# Editing a nanobody against a FeoA-like domain

The target was a FeoA-like domain-containing protein from Gemmatimonadota, annotated as part of a ferrous iron transporter. Its binding site combined strands, helical patches and nearby loops. The binder was a 126-residue nanobody, numbered sequentially along its chain, as was the target. All structures and binding effects described here were computed, not measured.

Target sequence: MRLPPFLKRLFGRTPRPAAGPSPCDSCPLAACAAGSRATVLCIVCPAHDAHRLRTLGLFEGVTVGVVDTRSGLVLDVRGSRLALGAAIAAGITVQPLRA

Starting nanobody: QVQLVESGGGLVQAGDSLRLSCAASGRTSSIHLMAWFRQAPGKEREFVAAIISISGVTYYADSVRGRFTISKDNAKNTVNLRMNSLKSEDTAIYYCAAAPPGGIVSKEEEEDYDYWGQGTQVTVSS

Here is the predicted structure of the unmutated complex.
């Protein structure tokens, strides 16, 4: 038997910041404008991609910059540029940051 | 604190269409991903389709792509599965499932879903 969902929640994600805005403030990563920054809330992906995304620095709680949306989605992840394919980008939900 | 109730199952003939509904109640703001799974007699439960609540992005198992359509009714907190061109192989108990926001969720893994309905039987006769 694999880890129960409750334990997976404790091990598989970071706690959200205290009492932020409701889920209504979240949006798909692909909808963010170039030049904006956002914090990753959730990633829905195939099981085989989960470890690879974490290795690239992409996981719940990380803040990313949206660099370019015209030739595909390019992110700044902790100072490194990361180009995402459309399928992976579609599964990422973020909370945009305010200045 | 989320409750899921499936409806719309029944007996149909091969080639027919059927529409399943899943009504969510309780703390529905705790739902990020909703999915349908199915379990045929003597087989393991398998992924059918999923939809991300906020974006409307959809996913399908290969066995149903092109025949089934998952959609969300924003006004009623319901997720629907329209099943066209049904085959005898689609005979199963269909379960609605939901996962909260946070972390990385593997859409095909039933262990990643916190909330489950009781299931509704779909039987496709030849």
């Amino acid at each position: 038997m694999r880890l129960p969902p409750f334990l997976k929640r404790l091990f598989g994600r970071t706690p959200r910041p205290a009492a932020g805005p409701s889920p209504c403030d979240s949006c798909p990563l692909a909808a963010c404008a170039a030049g904006s920054r956002a914090t990753v809330l959730c990633i829905v992906c195939p099981a085989h991609d989960a470890h690879r995304l974490r290795t690239l620095g992409l996981f719940e709680g990380v803040t990313v910059g949206v660099v370019d949306t015209r030739s595909g989605l390019v992110l700044d992840v902790r100072g490194s540029r990361l180009a995402l394919g459309a399928a992976i980008a579609a599964g990422i939900t973020v909370q945009p940051l305010r200045a | 604190q989320v409750q899921l109730v499936e409806s719309g199952g029944g007996l149909v003939q091969a080639g027919d269409s059927l529409r399943l509904s899943c009504a969510a109640s309780g703390r529905t703001s705790s739902i990020h991903l909703m999915a349908w799974f199915r379990q045929a007699p003597g087989k393991e439960r398998e992924f059918v389709a999923a939809i991300i609540s906020i974006s409307g992005v959809t996913y399908y198992a290969d066995s149903v792509r092109g025949r089934f359509t998952i959609s969300k009714d924003n006004a009623k907190n319901t997720v629907n599965l329209r099943m066209n061109s049904l085959k005898s192989e689609d005979t199963a108990i269909y379960y609605c499932a939901a996962a909260p926001p946070g972390g990385i969720v593997s859409k095909e893994e039933e262990e990643d879903y916190d909330y489950w309905g009781q299931g509704t039987q779909v039987t496709v006769s030849s």

At the start, the nanobody's CDR3 ran along the target strand from L41 to C45, where its G103 and V105 made backbone hydrogen bonds. CDR1 and CDR2 touched target C42, V44 and neighboring residues. Each candidate carried edits to the template, meaning the best nanobody so far, and was compared with it.

## 1. P101L

Honestly, the P101L mutant looked like an improvement in the predictions. In CDR3, proline had only grazed target R16 and C42, whereas leucine rested against target L41. Its longer, branched side chain probably reached a hydrophobic surface that the compact proline ring could not. This candidate became the template.

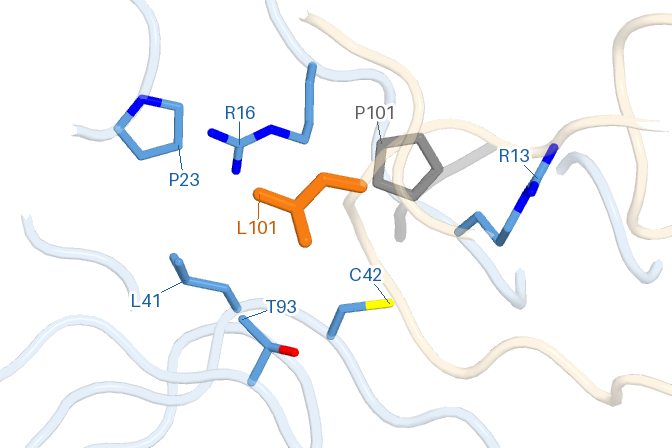
P101L near target L41 and C42, with the old side chain gray, the new one orange and target residues blue. Here and below, any dashes link polar atoms that lie close in one sampled model; the description keeps to bonds found in a majority of the models.

## 2. R27Q, I104T and Y113F

As a result of R27Q, I104T and Y113F, predicted affinity was lost. Binder positions 27 (CDR1) and 113 (CDR3) had no lasting target contact before or after. In CDR3, I104 had lain against target I43, A50 and R54, but the smaller, more polar threonine no longer reached R54. That was a plausible cause, although no edit was tested alone. The template stayed.

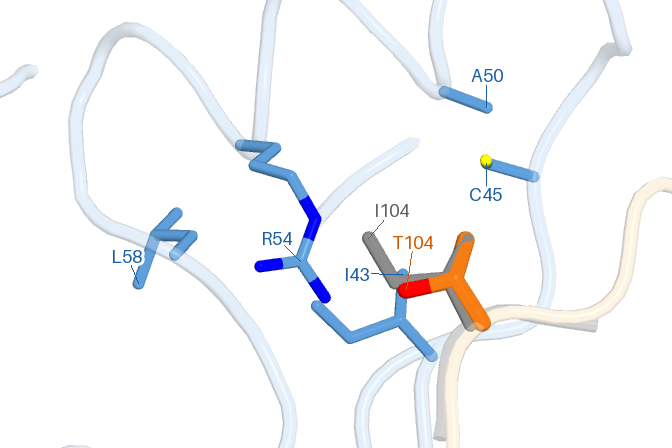
I104T beside target I43, A50 and R54.

## 3. S55N, V105I and E108D

Together, S55N, V105I and E108D likely made a tighter binder than the template, according to the modelling. In CDR2, N55 kept serine's contact with target P28 and added a hydrogen bond to the backbone of target A90. In CDR3, I105 preserved the backbone bonds to target I43 and C45 while adding nonpolar contact with C42 and V44. D108, like the glutamate before it, bonded to the backbone of target A47.

Nearby, binder I54 gained target P28 and T93, binder K107 gained target P46, and binder I52 lost target G91. The added bond and fuller packing may both have helped, but the credit could not be divided. All three edits were carried forward.

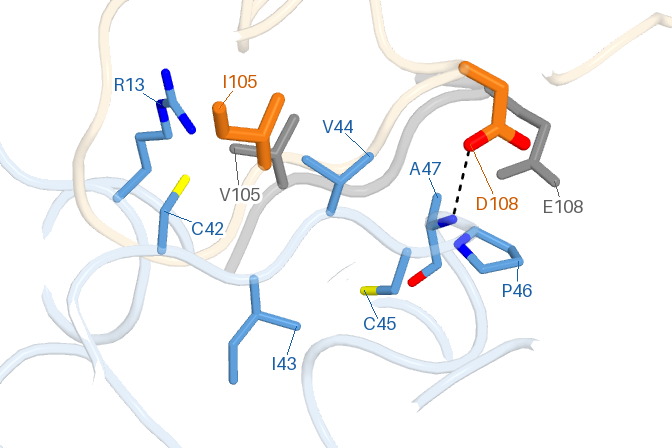
V105I and E108D with target residues C42 through A47.

## 4. K107Y

The short version for K107Y: better predicted binding. This CDR3 lysine had touched target P46 and made a backbone bond with C45. Tyrosine kept that bond and spread across target V44, C45 and P46. A broad aromatic ring probably covered this nonpolar patch better than a flexible, charged chain. Y107 joined the template.

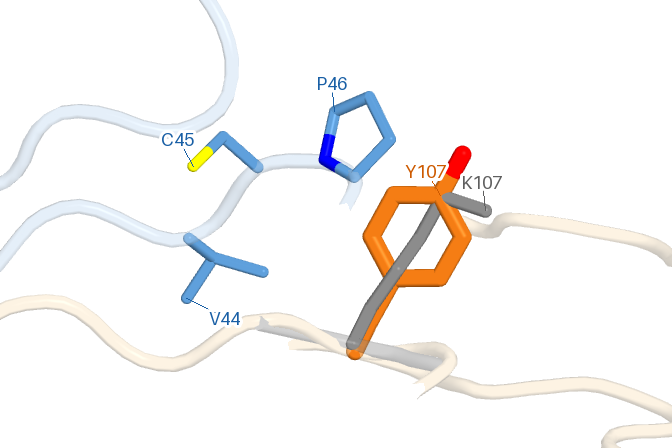
K107Y beside target V44, C45 and P46.

## 5. G103E

Against the template, G103E was predicted to leave a far poorer binder. The backbone of this CDR3 glycine had bonded to both target I43 and E60. Glutamate retained only the I43 bond, while binder H32 lost its hydrogen bond to target T93 and binder I54 lost target C27. Crowding or charge repulsion near E60 could have been responsible. The edit was dropped.

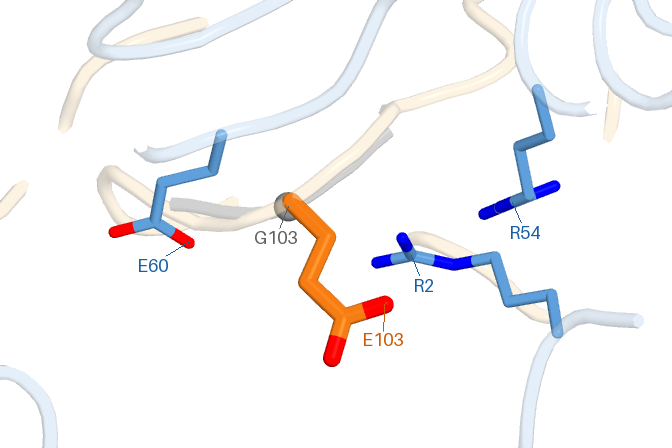
G103E near target R54 and E60, with the old binder laid onto the new pose.

## 6. I54L

I54L, when placed in the template, left predicted binding about where it was. In CDR2, isoleucine had touched target C27 and T93, and leucine touched these plus P28. The similarly sized hydrophobic side chains seemed interchangeable here, so the template kept I54.

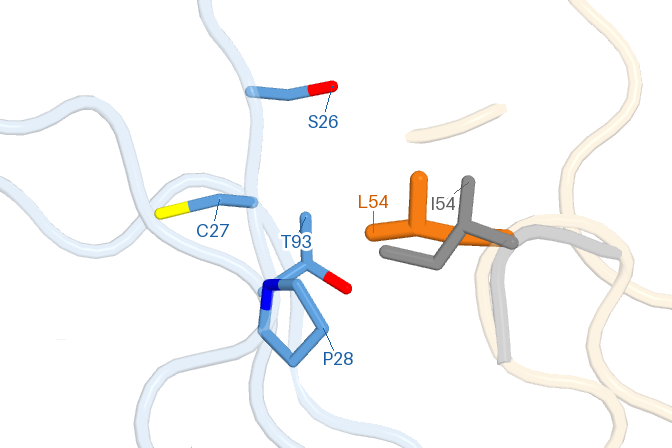
I54L near target C27, P28 and T93, with the old binder laid onto the new pose.

## 7. G103R

Honestly, the G103R mutant looked like a large step backward in the modelling. Arginine kept the backbone bond with target I43 and leaned against E60, but lost glycine's bond to that residue. Binder I104 picked up a backbone bond to target E60 and contact with F59, evidently without compensating. Since both charges had fared badly at position 103, repulsion alone was an unlikely explanation. Glycine stayed.

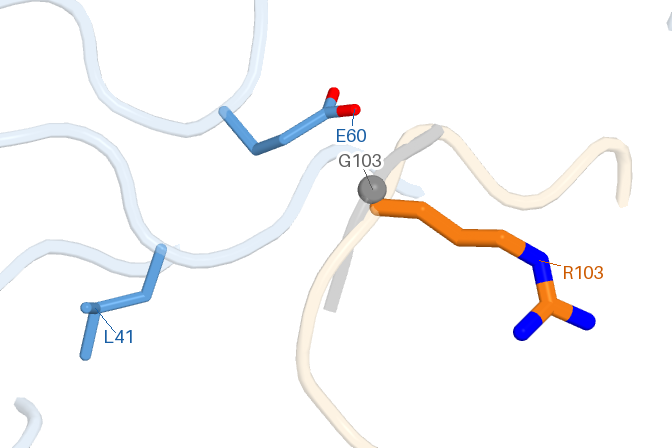
G103R beside target L41 and E60.

## 8. G103V

As a result of G103V, much predicted affinity was lost. Valine also kept the backbone bond with target I43 and traded the bond to E60 for simple contact. An uncharged side chain was thus no remedy, which pointed toward limited room or a backbone shape that favored glycine. The template was unchanged.

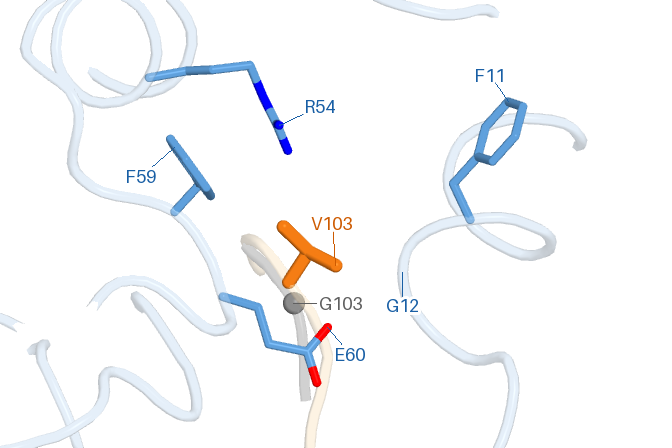
G103V near target F59 and E60, with the old binder laid onto the new pose.

## 9. D108N

By prediction, D108N likely made the binder neither tighter nor looser. The CDR3 aspartate had touched target P46 and bonded to the backbone of A47. Asparagine gave up the P46 contact but kept the bond, suggesting that a negative charge was not needed there. D108 was retained.

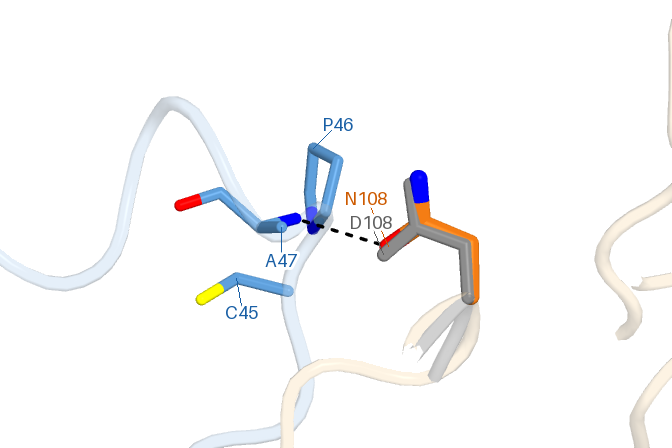
D108N beside target P46 and A47, with the old binder laid onto the new pose.

## 10. L101F

The short version for L101F: little predicted change. Leucine had covered target L41 and C42, and phenylalanine extended this to T93. However, binder H32 lost both its contact and its hydrogen bond with T93, and binder I54 lost target C27. The larger ring may have displaced about as much as it added. L101 stayed.

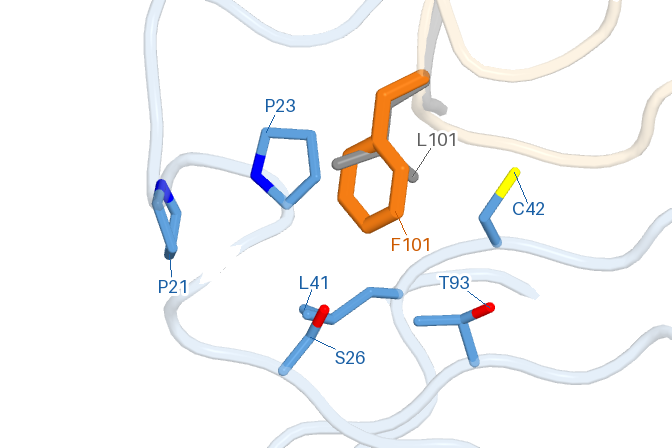
L101F near target L41, C42 and T93, with the old binder laid onto the new pose.

## 11. H32K, I105Q and S106Y

Against the template, H32K, I105Q and S106Y were predicted to leave a far poorer binder. The candidate could not be placed reliably on the target, so its contacts were unknown. In CDR1, H32 had touched target C42 and bonded to T93. In CDR3, I105 had covered target C42 and V44, and S106 had sat against A47. Added charge, polarity or bulk at these respective positions could each have disturbed the fit. None of the edits was kept.

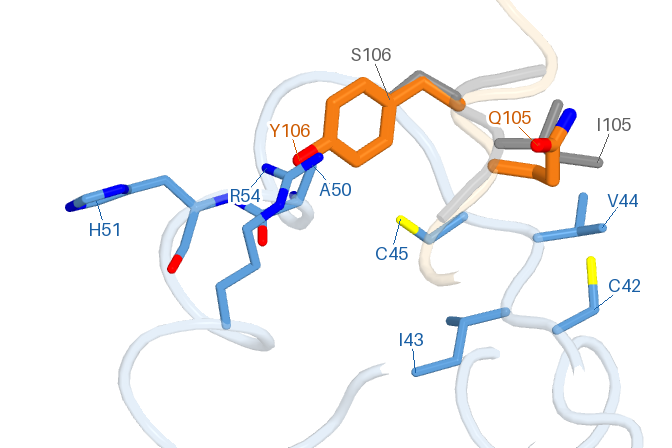
I105Q and S106Y near target C42 through C45, A50 and R54, with the variant laid onto the earlier design's pose.

## 12. G103A

G103A, when placed in the template, shifted predicted binding very unfavorably. Alanine added only a methyl group, yet the backbone bond to target E60 again disappeared while the one with I43 survived. Glycine can adopt backbone angles and close approaches that other residues resist, and this loop probably relied on that freedom. The edit was discarded.

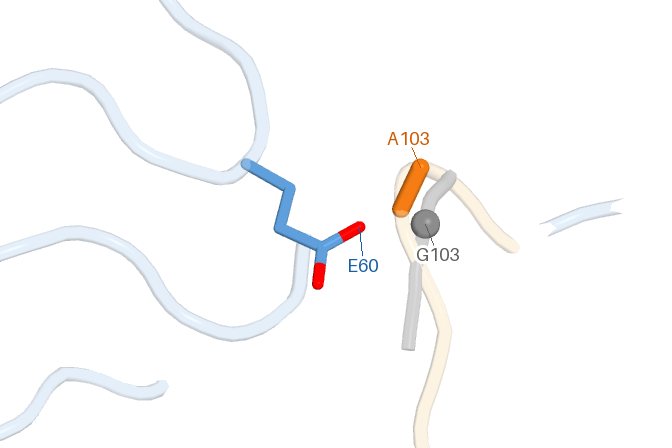
G103A beside target E60, with the old binder laid onto the new pose.

## 13. G102I, G103I and I104F

Honestly, the G102I, G103I and I104F mutant looked like a major predicted setback, and no trustworthy pose emerged. Previously, binder G102 had skimmed target L41, C42 and E60, G103 had bonded to target I43 and E60, and I104 had met target I43, A50 and R54. Given the earlier candidates, replacing G103 might have been enough, so the other two edits could not be judged. The template stood.

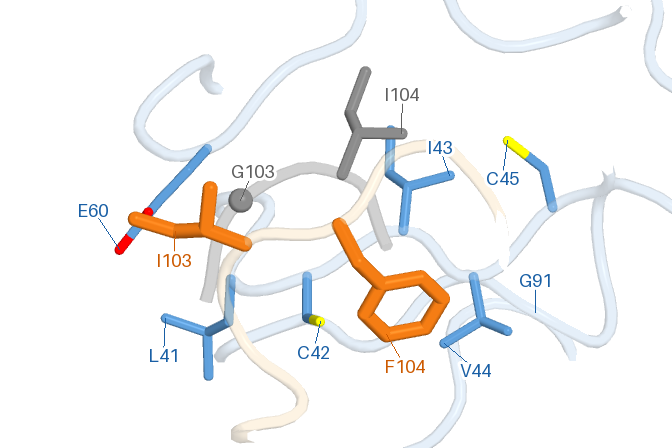
I104F and G103I near target L41 through C45 and E60, with the variant laid onto the earlier design's pose.

## 14. I105H

As a result of I105H, predicted affinity fell sharply. Histidine preserved the backbone bonds with target I43 and C45 but lost isoleucine's contact with C42 and V44, and binder D108 lost target P46. Valine had lacked the same C42 and V44 contacts, so their loss may not have been the whole story. A flat, polar ring probably suited this nonpolar strand surface poorly. I105 stayed.

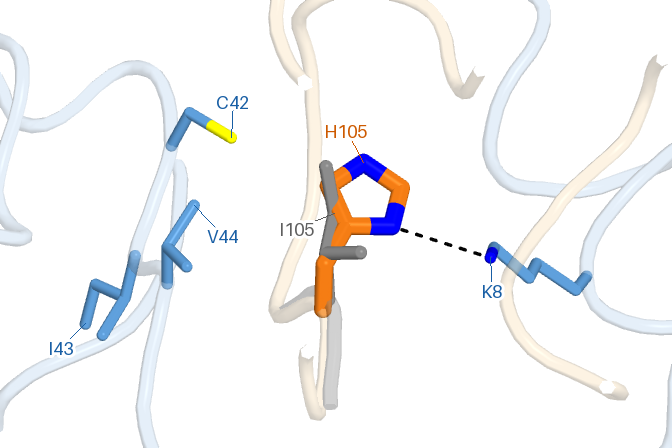
I105H beside target C42, I43 and V44, with the old binder laid onto the new pose.

## 15. V57F

In the modelling, V57F likely left the binder neither tighter nor looser. Both valine and phenylalanine at this CDR2 position touched only target A90. The ring found no new partner, which may explain why its bulk added nothing. V57 was kept.

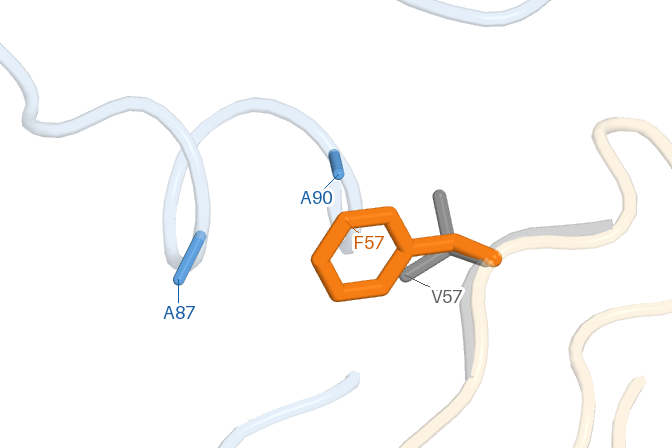
V57F near target A87 and A90, with the old binder laid onto the new pose.

## 16. G102D

The short version for G102D: worse predicted binding. This CDR3 glycine had brushed target L41, C42 and E60, while aspartate brushed R13, L41 and C42. Binder G103 lost its bond to target E60, and binder D108 lost target P46. The new side chain may have reshaped the loop or repelled E60. The edit was not kept.

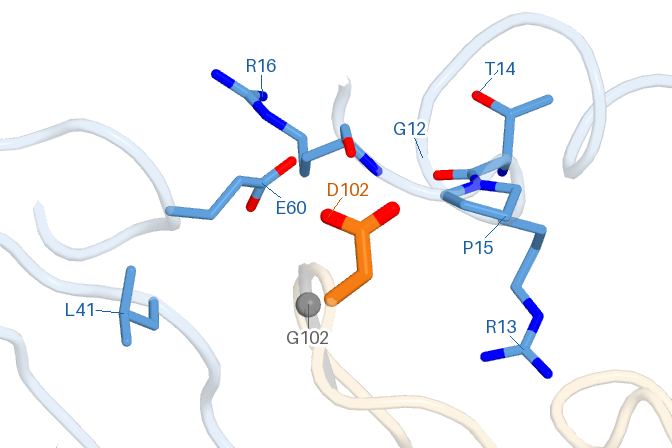
G102D near target R13, L41 and E60, with the old binder laid onto the new pose.

## What this target wants from a binder

The best design was candidate 4, carrying S55N, P101L, V105I, K107Y and E108D. It was predicted to bind far better than the starting nanobody, with a confidently modelled interface.

Final nanobody: QVQLVESGGGLVQAGDSLRLSCAASGRTSSIHLMAWFRQAPGKEREFVAAIISINGVTYYADSVRGRFTISKDNAKNTVNLRMNSLKSEDTAIYYCAAAPLGGIISYDEEEDYDYWGQGTQVTVSS

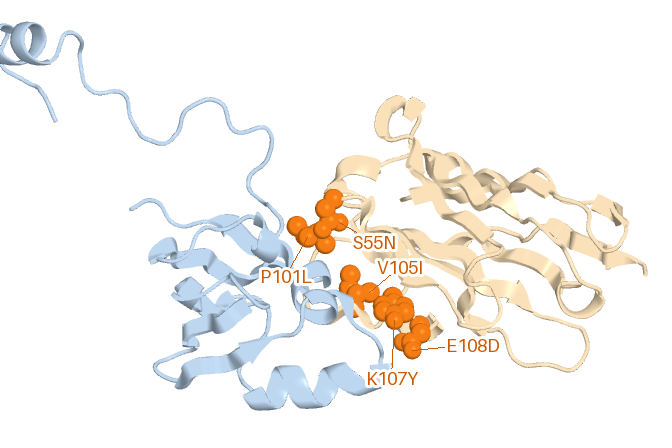
The final complex, with the target pale blue, the binder pale orange and side chains that differ from the start as orange spheres.

The predictions favored a CDR3 paired with the target strand through the backbones of binder positions 103, 105 and 107, with nonpolar side chains covering the surface around it. That meant leucine or phenylalanine at 101 over target L41 and C42, an aliphatic residue such as isoleucine at 105 over C42 and V44, and tyrosine at 107 over V44 to P46. Isoleucine at 104, facing target I43, A50 and R54, also seemed worth keeping, though it was never edited alone.

Around this core, binder H32, N55 and D108 hydrogen-bonded to target T93, A90 and A47, respectively. Asparagine served about as well at 108, as did leucine at 54 and phenylalanine at 57.

Above all, the predictions favored glycine at binder position 103, with its backbone bonded to target E60. They argued against aspartate at 102, histidine at 105 and every side chain tried at 103, even one as small as alanine's.